The target was a putative mRNA interferase, YoeB, from Bacteroidota: MSYTIVLTEQAEQDLKNLEKSEPKAYKKAICLIENISETPKGGIGKPKPLKGSKSGLYSRRISQKHRLIYKIEEDKVIIIILSAYGHYDDR

The starting binder was a 117-residue nanobody: QLQLVESGGGLVQAGGSLRLSCTASGSTENMGWFRQGPGKEREFVAYILVSIGLTYYADSVKGRFTISRDNAKNTLYLQMNSLKSEDTAVYYCAAYSYRGGKVYDVWGKGTRVTVSS

Computed backbone of the complex, before any changes:
């Protein structure tokens, strides 16, 4: 079952920044998005449900510096990619 | 007030090809094609993330269908090759956006494709 991917404006900008500055990270992020559309809770990039103020969101590892953050709307079969730059849970 | 208008549907013999078009009244980044066959639920066909050039497809159409976008014309295309009778459906263009924590979707009225054997 393939989920429909919706990029937020923030995610679009993050991906454009990665494409320009870190092409390897960009290619990884694209692979992750494709994988997420097929297996939203499992697969490559160490999928992880987030806690606390980010409860209900998921992350995948792009690189040591960067994470892909997304939300799964299971009822609508939609995934929202919220961001693709930086590392918010590395503490 | 985004509006989507599909065109290009028709009758085609199995093994044939057809190209669908969807013209959007404004700029959109999150677009795709869906279809509903006789007596079936609407299903995903293909999707494009225009800003990053990513395309992806349902398994049933991989290698036969190609989604693309002409940004200058705000037009989404679906090139359908090697058509089969099971591809008979009404094809819908859809666009998605996310704002205020909610997903919003806009749909065209659909274009009918009939594949005869």
């Amino acid at each position: 079952m393939s989920y429909t991917i919706v990029l937020t404006e923030q995610a679009e900008q993050d991906l454009k920044n990665l494409e320009k500055s870190e092409p390897k990270a960009y290619k990884k992020a694209i692979c992750l998005i494709e994988n997420i559309s097929e297996t939203p809770k499992g697969g490559i990039g160490k999928p992880k449900p987030l806690k606390g103020s980010k409860s209900g969101l998921y992350s995948r590892r792009i690189s040591q510096k960067h994470r892909l953050i997304y939300k799964i709307e299971e009822d609508k079969v939609i995934i929202i990619i919220l961001s693709a730059y930086g590392h918010y849970d590395d503490r | 007030q985004l509006q989507l208008v599909e065109s290009g549907g028709g009758l085609v013999q199995a093994g044939g090809s057809l190209r669908l078009s969807c013209t959007a009244s404004g700029s959109t980044e999150n677009m795709g094609w869906f279809r509903q066959g006789p007596g079936k639920e609407r299903e995903f066909v293909a999707y494009i993330l225009v800003s990053i050039g990513l395309t992806y497809y349902a398994d049933s159409v991989k290698g036969r269908f190609t989604i693309s976008r002409d940004n200058a014309k705000n037009t989404l295309y679906l090139q359908m090759n090697s058509l089969k009778s099971e591809d008979t459906a009404v094809y819908y263009c859809a666009a998605y956006s996310y704002r205020g924590g909610k997903v919003y979707d806009v749909w065209g009225k659909g274009t009918r494709v009939t594949v005869s054997s």

The site combined the target's strands, around T4 to L7 and I78 to L82, with helices bearing E12, L15, Y26 and I30. It offered hydrophobic side chains, accessible backbone and several acidic residues. Numbering runs sequentially along each chain, without an antibody scheme.

None of these binders was made or assayed; all structures and outcomes were computed. Each variant was built on the best design so far, called the template.

## Variant 1: L49A and I52V

Following L49A and I52V, the binder was predicted to bind about as strongly as before. A49 kept target L7 but lost I5. V52 left target L7, kept L15, reached E12 and K16, and hydrogen-bonded to Y26 through its own backbone. Gains may have offset losses, and the template stayed.

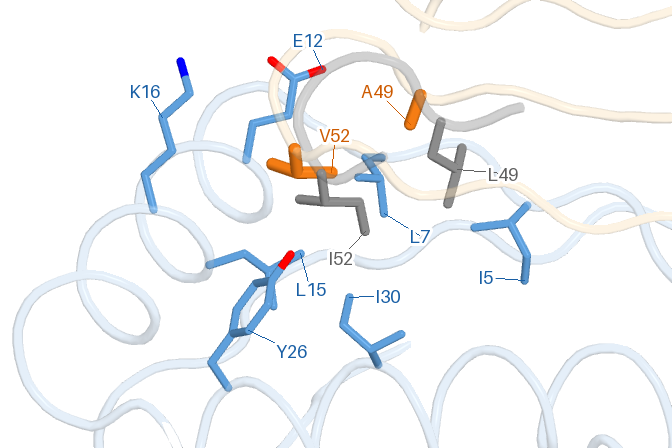
L49A and I52V near target I5, L7, L15 and Y26, with old side chains gray, new ones orange and target residues blue. Here and below, any dashes link polar atoms that lie close in one sampled model; the text goes by what most predictions agree on, which may be fewer bonds.

## Variant 2: Y47S and Y96D

The predicted outcome of Y47S and Y96D was a large loss of binding. Y47 had covered target T4 and I5 and hydrogen-bonded to the I5 backbone, while Y96 lay against target T4, V6 and I78. No reliable pose emerged, perhaps because small polar groups could not replace the rings.

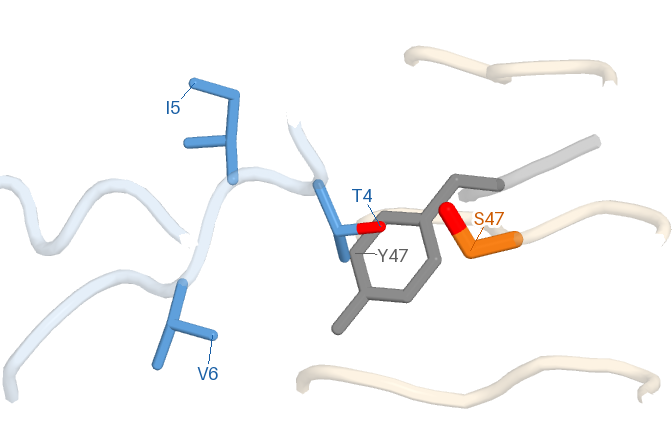
Y47S beside target T4, I5 and V6.

## Variant 3: E29H and Y98D

Carrying E29H and Y98D, the binder was expected to be weaker than the template. H29 replaced a like-charge pairing with a hydrogen bond to target E12. However, D98 lost the tyrosine's contacts with target I80 and L82 and put negative charge near E9, which plausibly cost more.

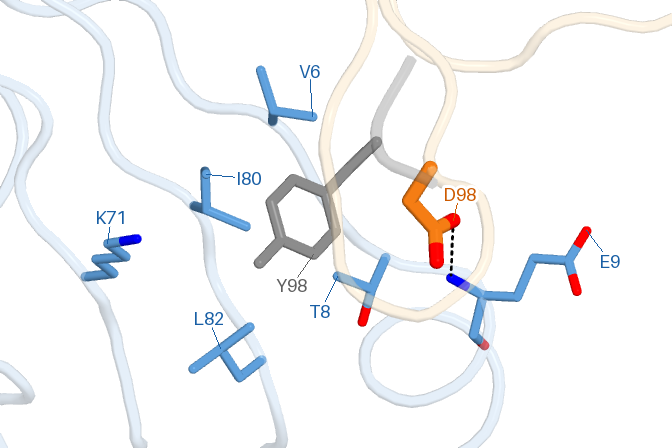
Y98D among target T8, E9, I80 and L82.

## Variant 4: N30L and S51R

After N30L and S51R, modelled binding was far weaker. N30 had hydrogen-bonded to the backbone of target L7, which a leucine side chain cannot do. Arginine may also have been too bulky where S51 met target E12, but the pose was too uncertain to tell.

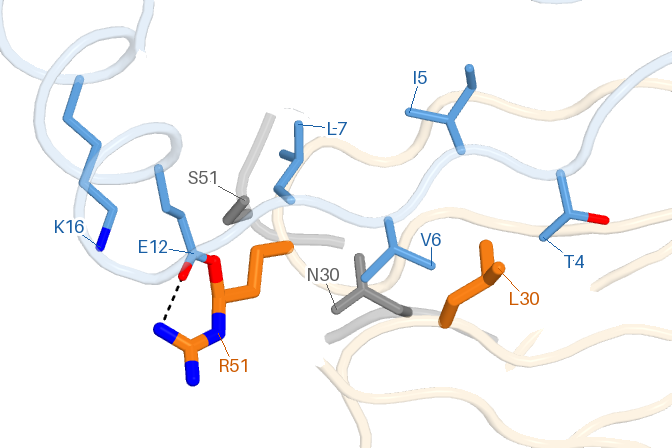
N30L and S51R near target V6, L7 and E12.

## Variant 5: Y47F and Y96N

The computed result of Y47F and Y96N was a loss of binding. Phenylalanine lacks the hydroxyl that likely bonded Y47 to the backbone of target I5, and asparagine offers little to cover target V6 and I78. Either could have mattered, and the binder could not be placed confidently.

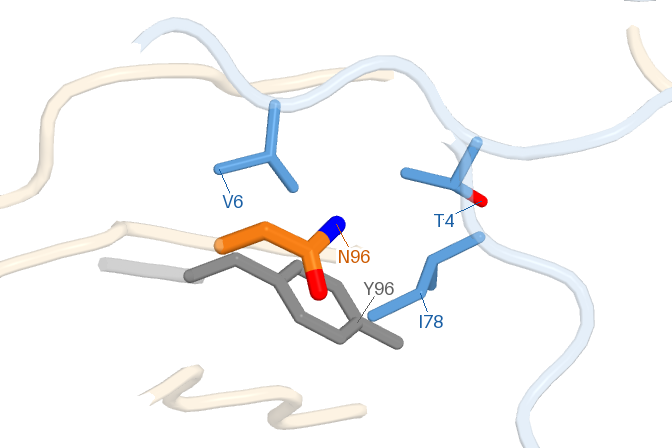
Y96N facing target T4, V6 and I78.

## Variant 6: N30V and I52V

With N30V and I52V, the binder was predicted to be much weaker than the template. It had no dependable pose. Since I52V had been tolerated in variant 1, suspicion fell on V30, whose side chain could not hydrogen-bond to the backbone of target L7.

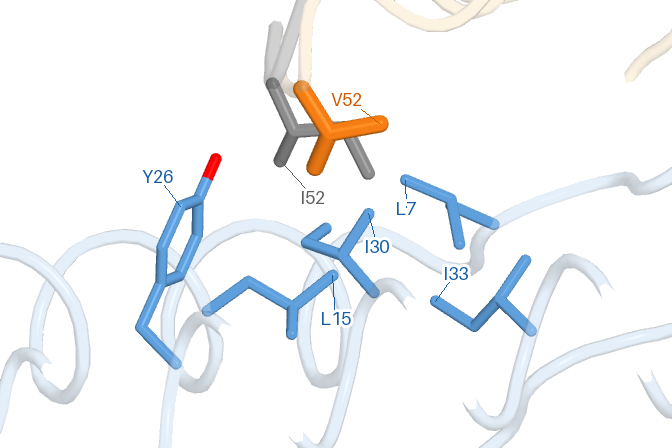
I52V near target L7, L15 and Y26.

## Variant 7: I52V and Y96F

Following I52V and Y96F, the binder was predicted to bind more strongly. V52 kept target L7 and L15 and added Y26 and I30, suggesting that the shorter side chain nestled better against the helices. F96 retained the tyrosine's partners, and binder Y56 picked up target S2. Both edits entered the template, their separate contributions unresolved.

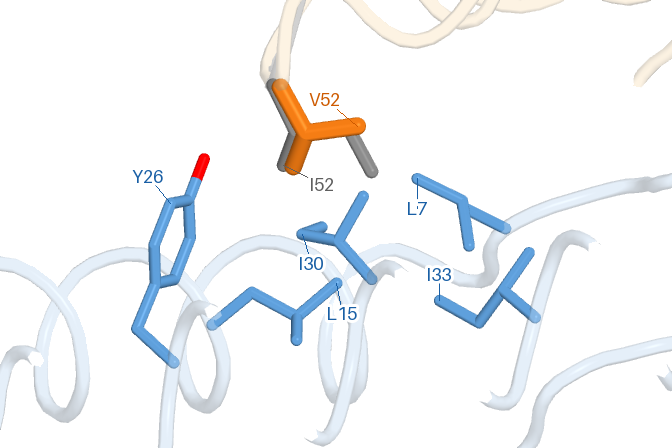
I52V among target L7, L15, Y26 and I30.

## Variant 8: T55Y and Y56R

The modelled outcome of T55Y and Y56R was weaker binding. Position 55 only grazed target E34 with either residue. R56 gained a salt bridge to target E38 and hydrogen bonds to S2 and S37, but surrendered the tyrosine's bonds to the backbone of target Y3 and I5. That grip on the strand was apparently worth more.

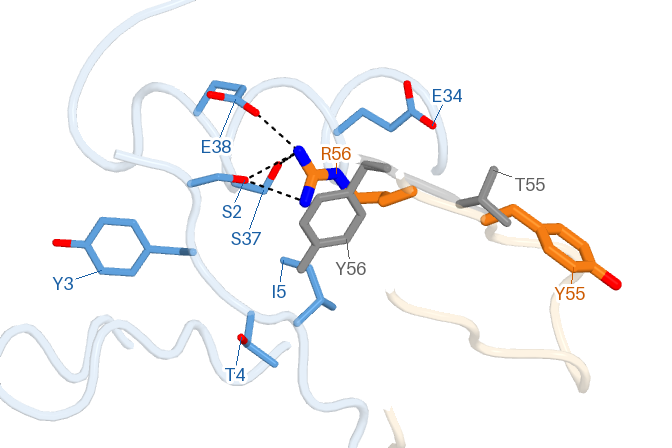
T55Y and Y56R near target Y3, I5, E34 and E38.

## Variant 9: E29K and L49I

Carrying E29K and L49I, the binder was expected to roughly match the template. K29 turned the like-charge pairing with target E12 into a salt bridge, and I49 touched target I5 and L7 as leucine had. Water competes for charged groups, which may explain the lack of gain. Neither edit was kept.

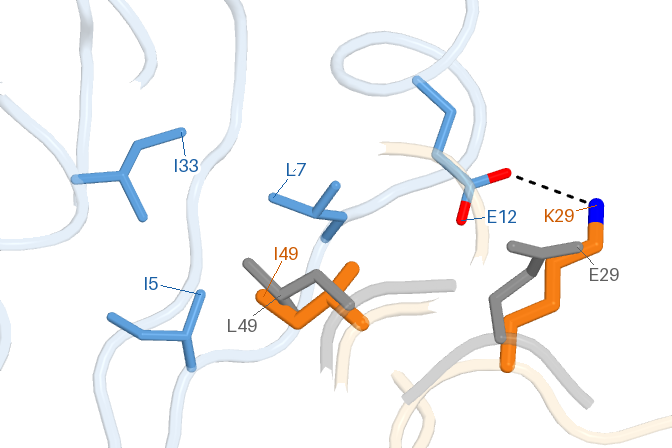
E29K and L49I beside target I5, L7 and E12.

## Variant 10: L49R and V103L

After L49R and V103L, predicted binding weakened. R49 formed a salt bridge with target E12 and bonded to the L7 backbone, but left I5. L103 traded target I80 for V6. Despite new contacts elsewhere, binder Y47, V52 and L54 lost target T4, I30 and E34 respectively, so the larger side chains may have unsettled the packing.

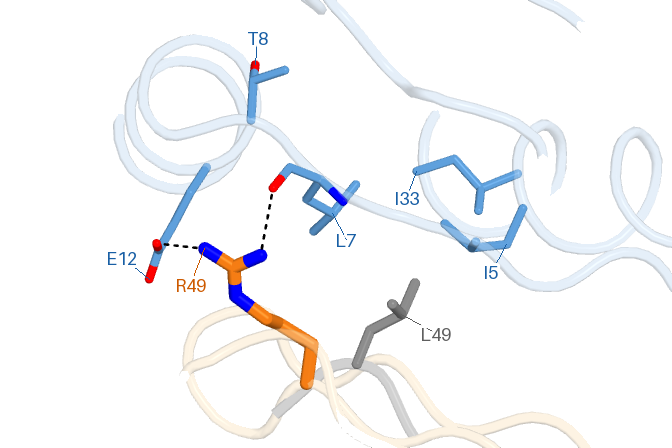
L49R near target I5, L7 and E12.

## Variant 11: F96Y and V103T

The computed effect of F96Y and V103T was a loss of binding. Y96 touched the same residues as phenylalanine. T103 hydrogen-bonded to target E73 but lost I78, and binder Y56 lost its bond to the backbone of target Y3. A polar group at 103 may have suited this hydrophobic patch poorly.

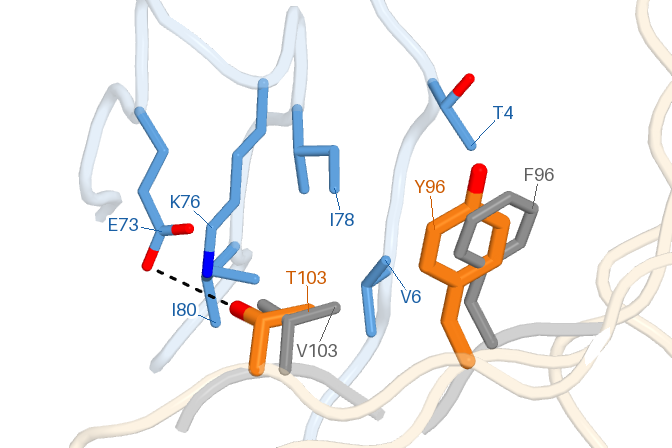
F96Y and V103T near target V6, E73, I78 and I80.

## Variant 12: N30Q and F96Y

With N30Q and F96Y, the binder was predicted to be far stronger than the template. Glutamine, one methylene longer, kept the hydrogen bond to the backbone of target L7 and shifted its packing from V6 to L7. Binder S51 gained a hydrogen bond to target E12, while binder Y98 lost target L82.

Position 96 kept its partners, so a better-placed amide at 30 seemed the likelier cause, though it was not isolated. Both edits were carried forward.

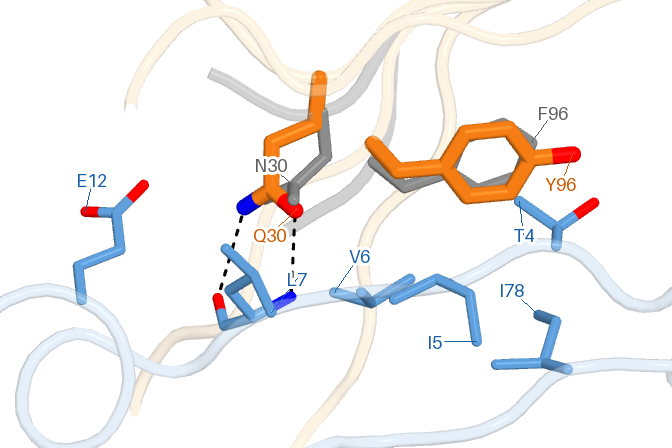
N30Q and F96Y beside target V6, L7, E12 and I78.

## Variant 13: V50G and L54I

Following V50G and L54I, the binder was expected to bind far more weakly. I54 moved from target I33 and E34 to I30, while binder V52 lost target L15 and I30. V50 had made no lasting contact and G50 only brushed target E12. Glycine may have loosened the loop, or isoleucine may have displaced V52.

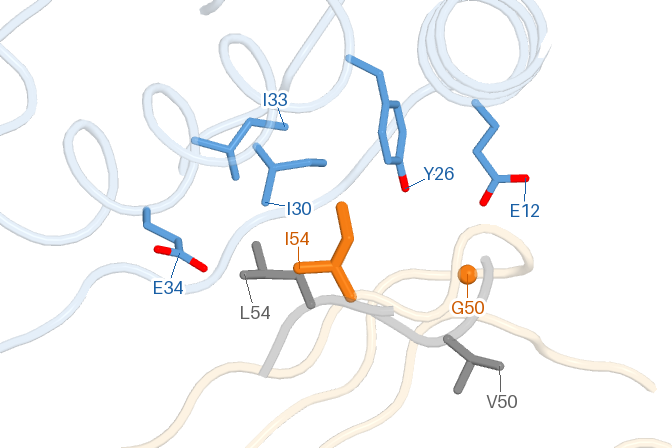
V50G and L54I near target E12, I30, I33 and E34.

## Variant 14: Q30N and D105S

The predicted result of Q30N and D105S was reduced binding. The binder adopted a different pose, with N30 hydrogen-bonding to target E34 instead of the L7 backbone. Position 105, previously free, just skimmed target E38. The rearrangement made it hard to blame either edit.

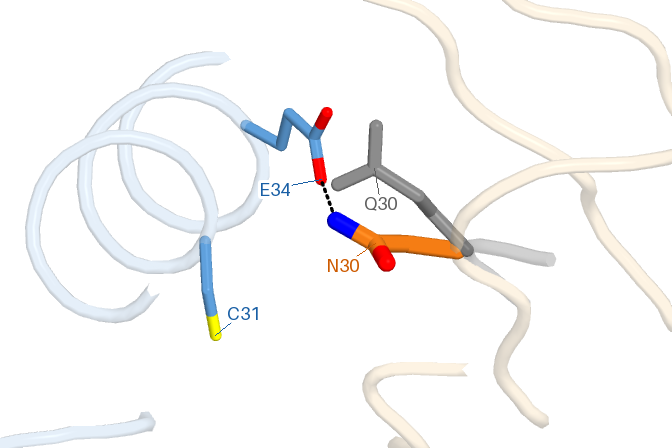
Q30N near target C31 and E34, with the old binder laid onto the new pose.

## Variant 15: Y104N and D105S

Carrying Y104N and D105S, the binder was modelled as about equal to the template. Neither position steadily touched the target before or after, although binder Y96 lost target I78 and binder D59 approached target E38. The template stayed, and this tolerance of D105S pointed toward Q30N as the trouble in variant 14.

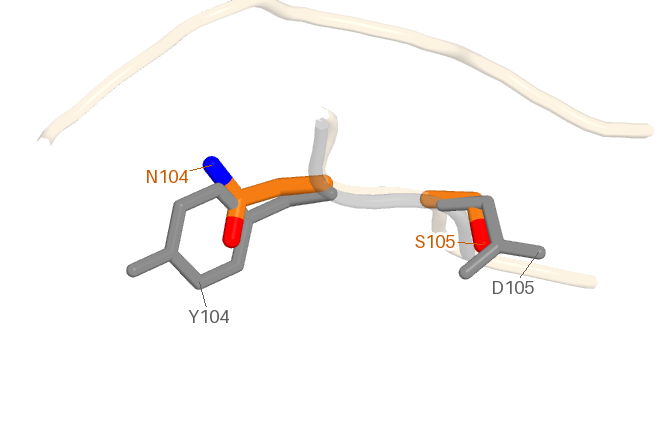
Y104N and D105S, with no target residue close enough to draw.

## Variant 16: L49I and Y98G

After L49I and Y98G, computed binding was far weaker. No trustworthy pose remained. L49I had been tolerated in variant 9, so the likelier cause was replacing the ring that covered target T8 and I80 with a flexible glycine.

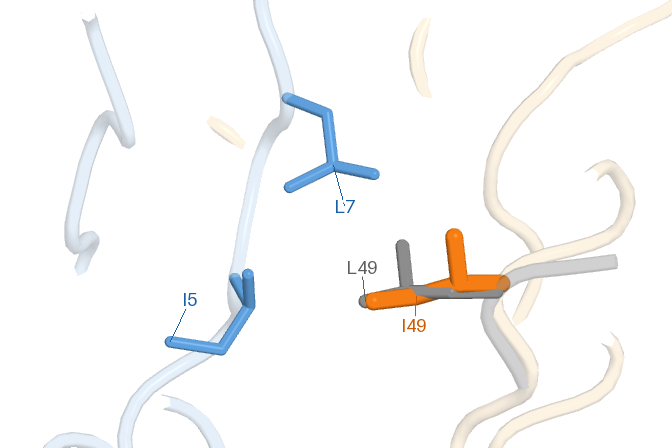
L49I beside target I5 and L7, with the variant laid onto the earlier design's pose.

## Variant 17: E29R and Q30N

The predicted outcome of E29R and Q30N was a large loss of binding. R29 formed a salt bridge with target E12, and N30 kept the backbone bond while its packing returned from target L7 to V6. These contacts did not explain so large a drop, although it fitted a preference for glutamine at 30.

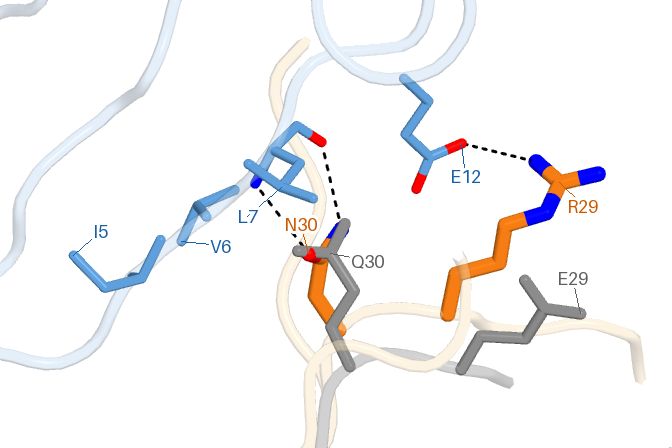
E29R and Q30N near target V6, L7 and E12.

## What this target wants

The best design was variant 12, which differed from the start by N30Q and I52V and was predicted to bind far better, with a confidently modelled interface: QLQLVESGGGLVQAGGSLRLSCTASGSTEQMGWFRQGPGKEREFVAYILVSVGLTYYADSVKGRFTISRDNAKNTLYLQMNSLKSEDTAVYYCAAYSYRGGKVYDVWGKGTRVTVSS

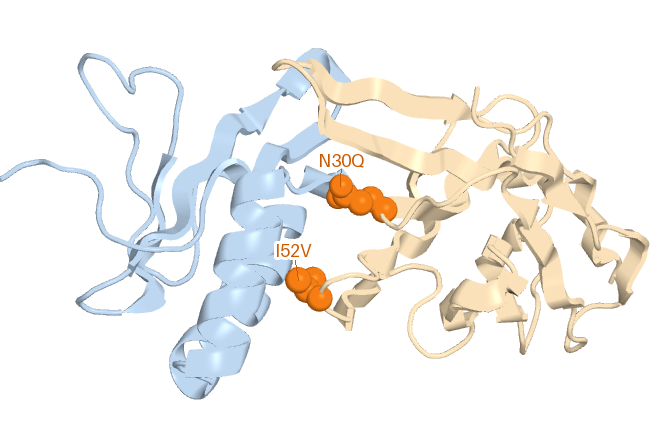
The final complex, with the target pale blue, the binder pale orange and the side chains changed by N30Q and I52V as orange spheres.

The predictions favored a binder whose side chains hydrogen-bonded to the target's backbone: Q30 to target L7, Y47 to target I5, and Y56 to target Y3 and I5. Around these bonds, they favored aromatic rings at binder positions 96 and 98 and valine at 103 over the strands, an aliphatic residue at 49, and V52 and L54 against the helices, with a small polar S51 beside target E12.

Because edits came in pairs, the warnings remain inferences. The predictions argued against hydrophobic residues at binder position 30, removing the interface's aromatic rings, and combining glycine at 50 with isoleucine at 54. No variant that added a salt bridge to target E12 or E38 improved predicted binding, so packing and backbone hydrogen bonds looked like the features to protect.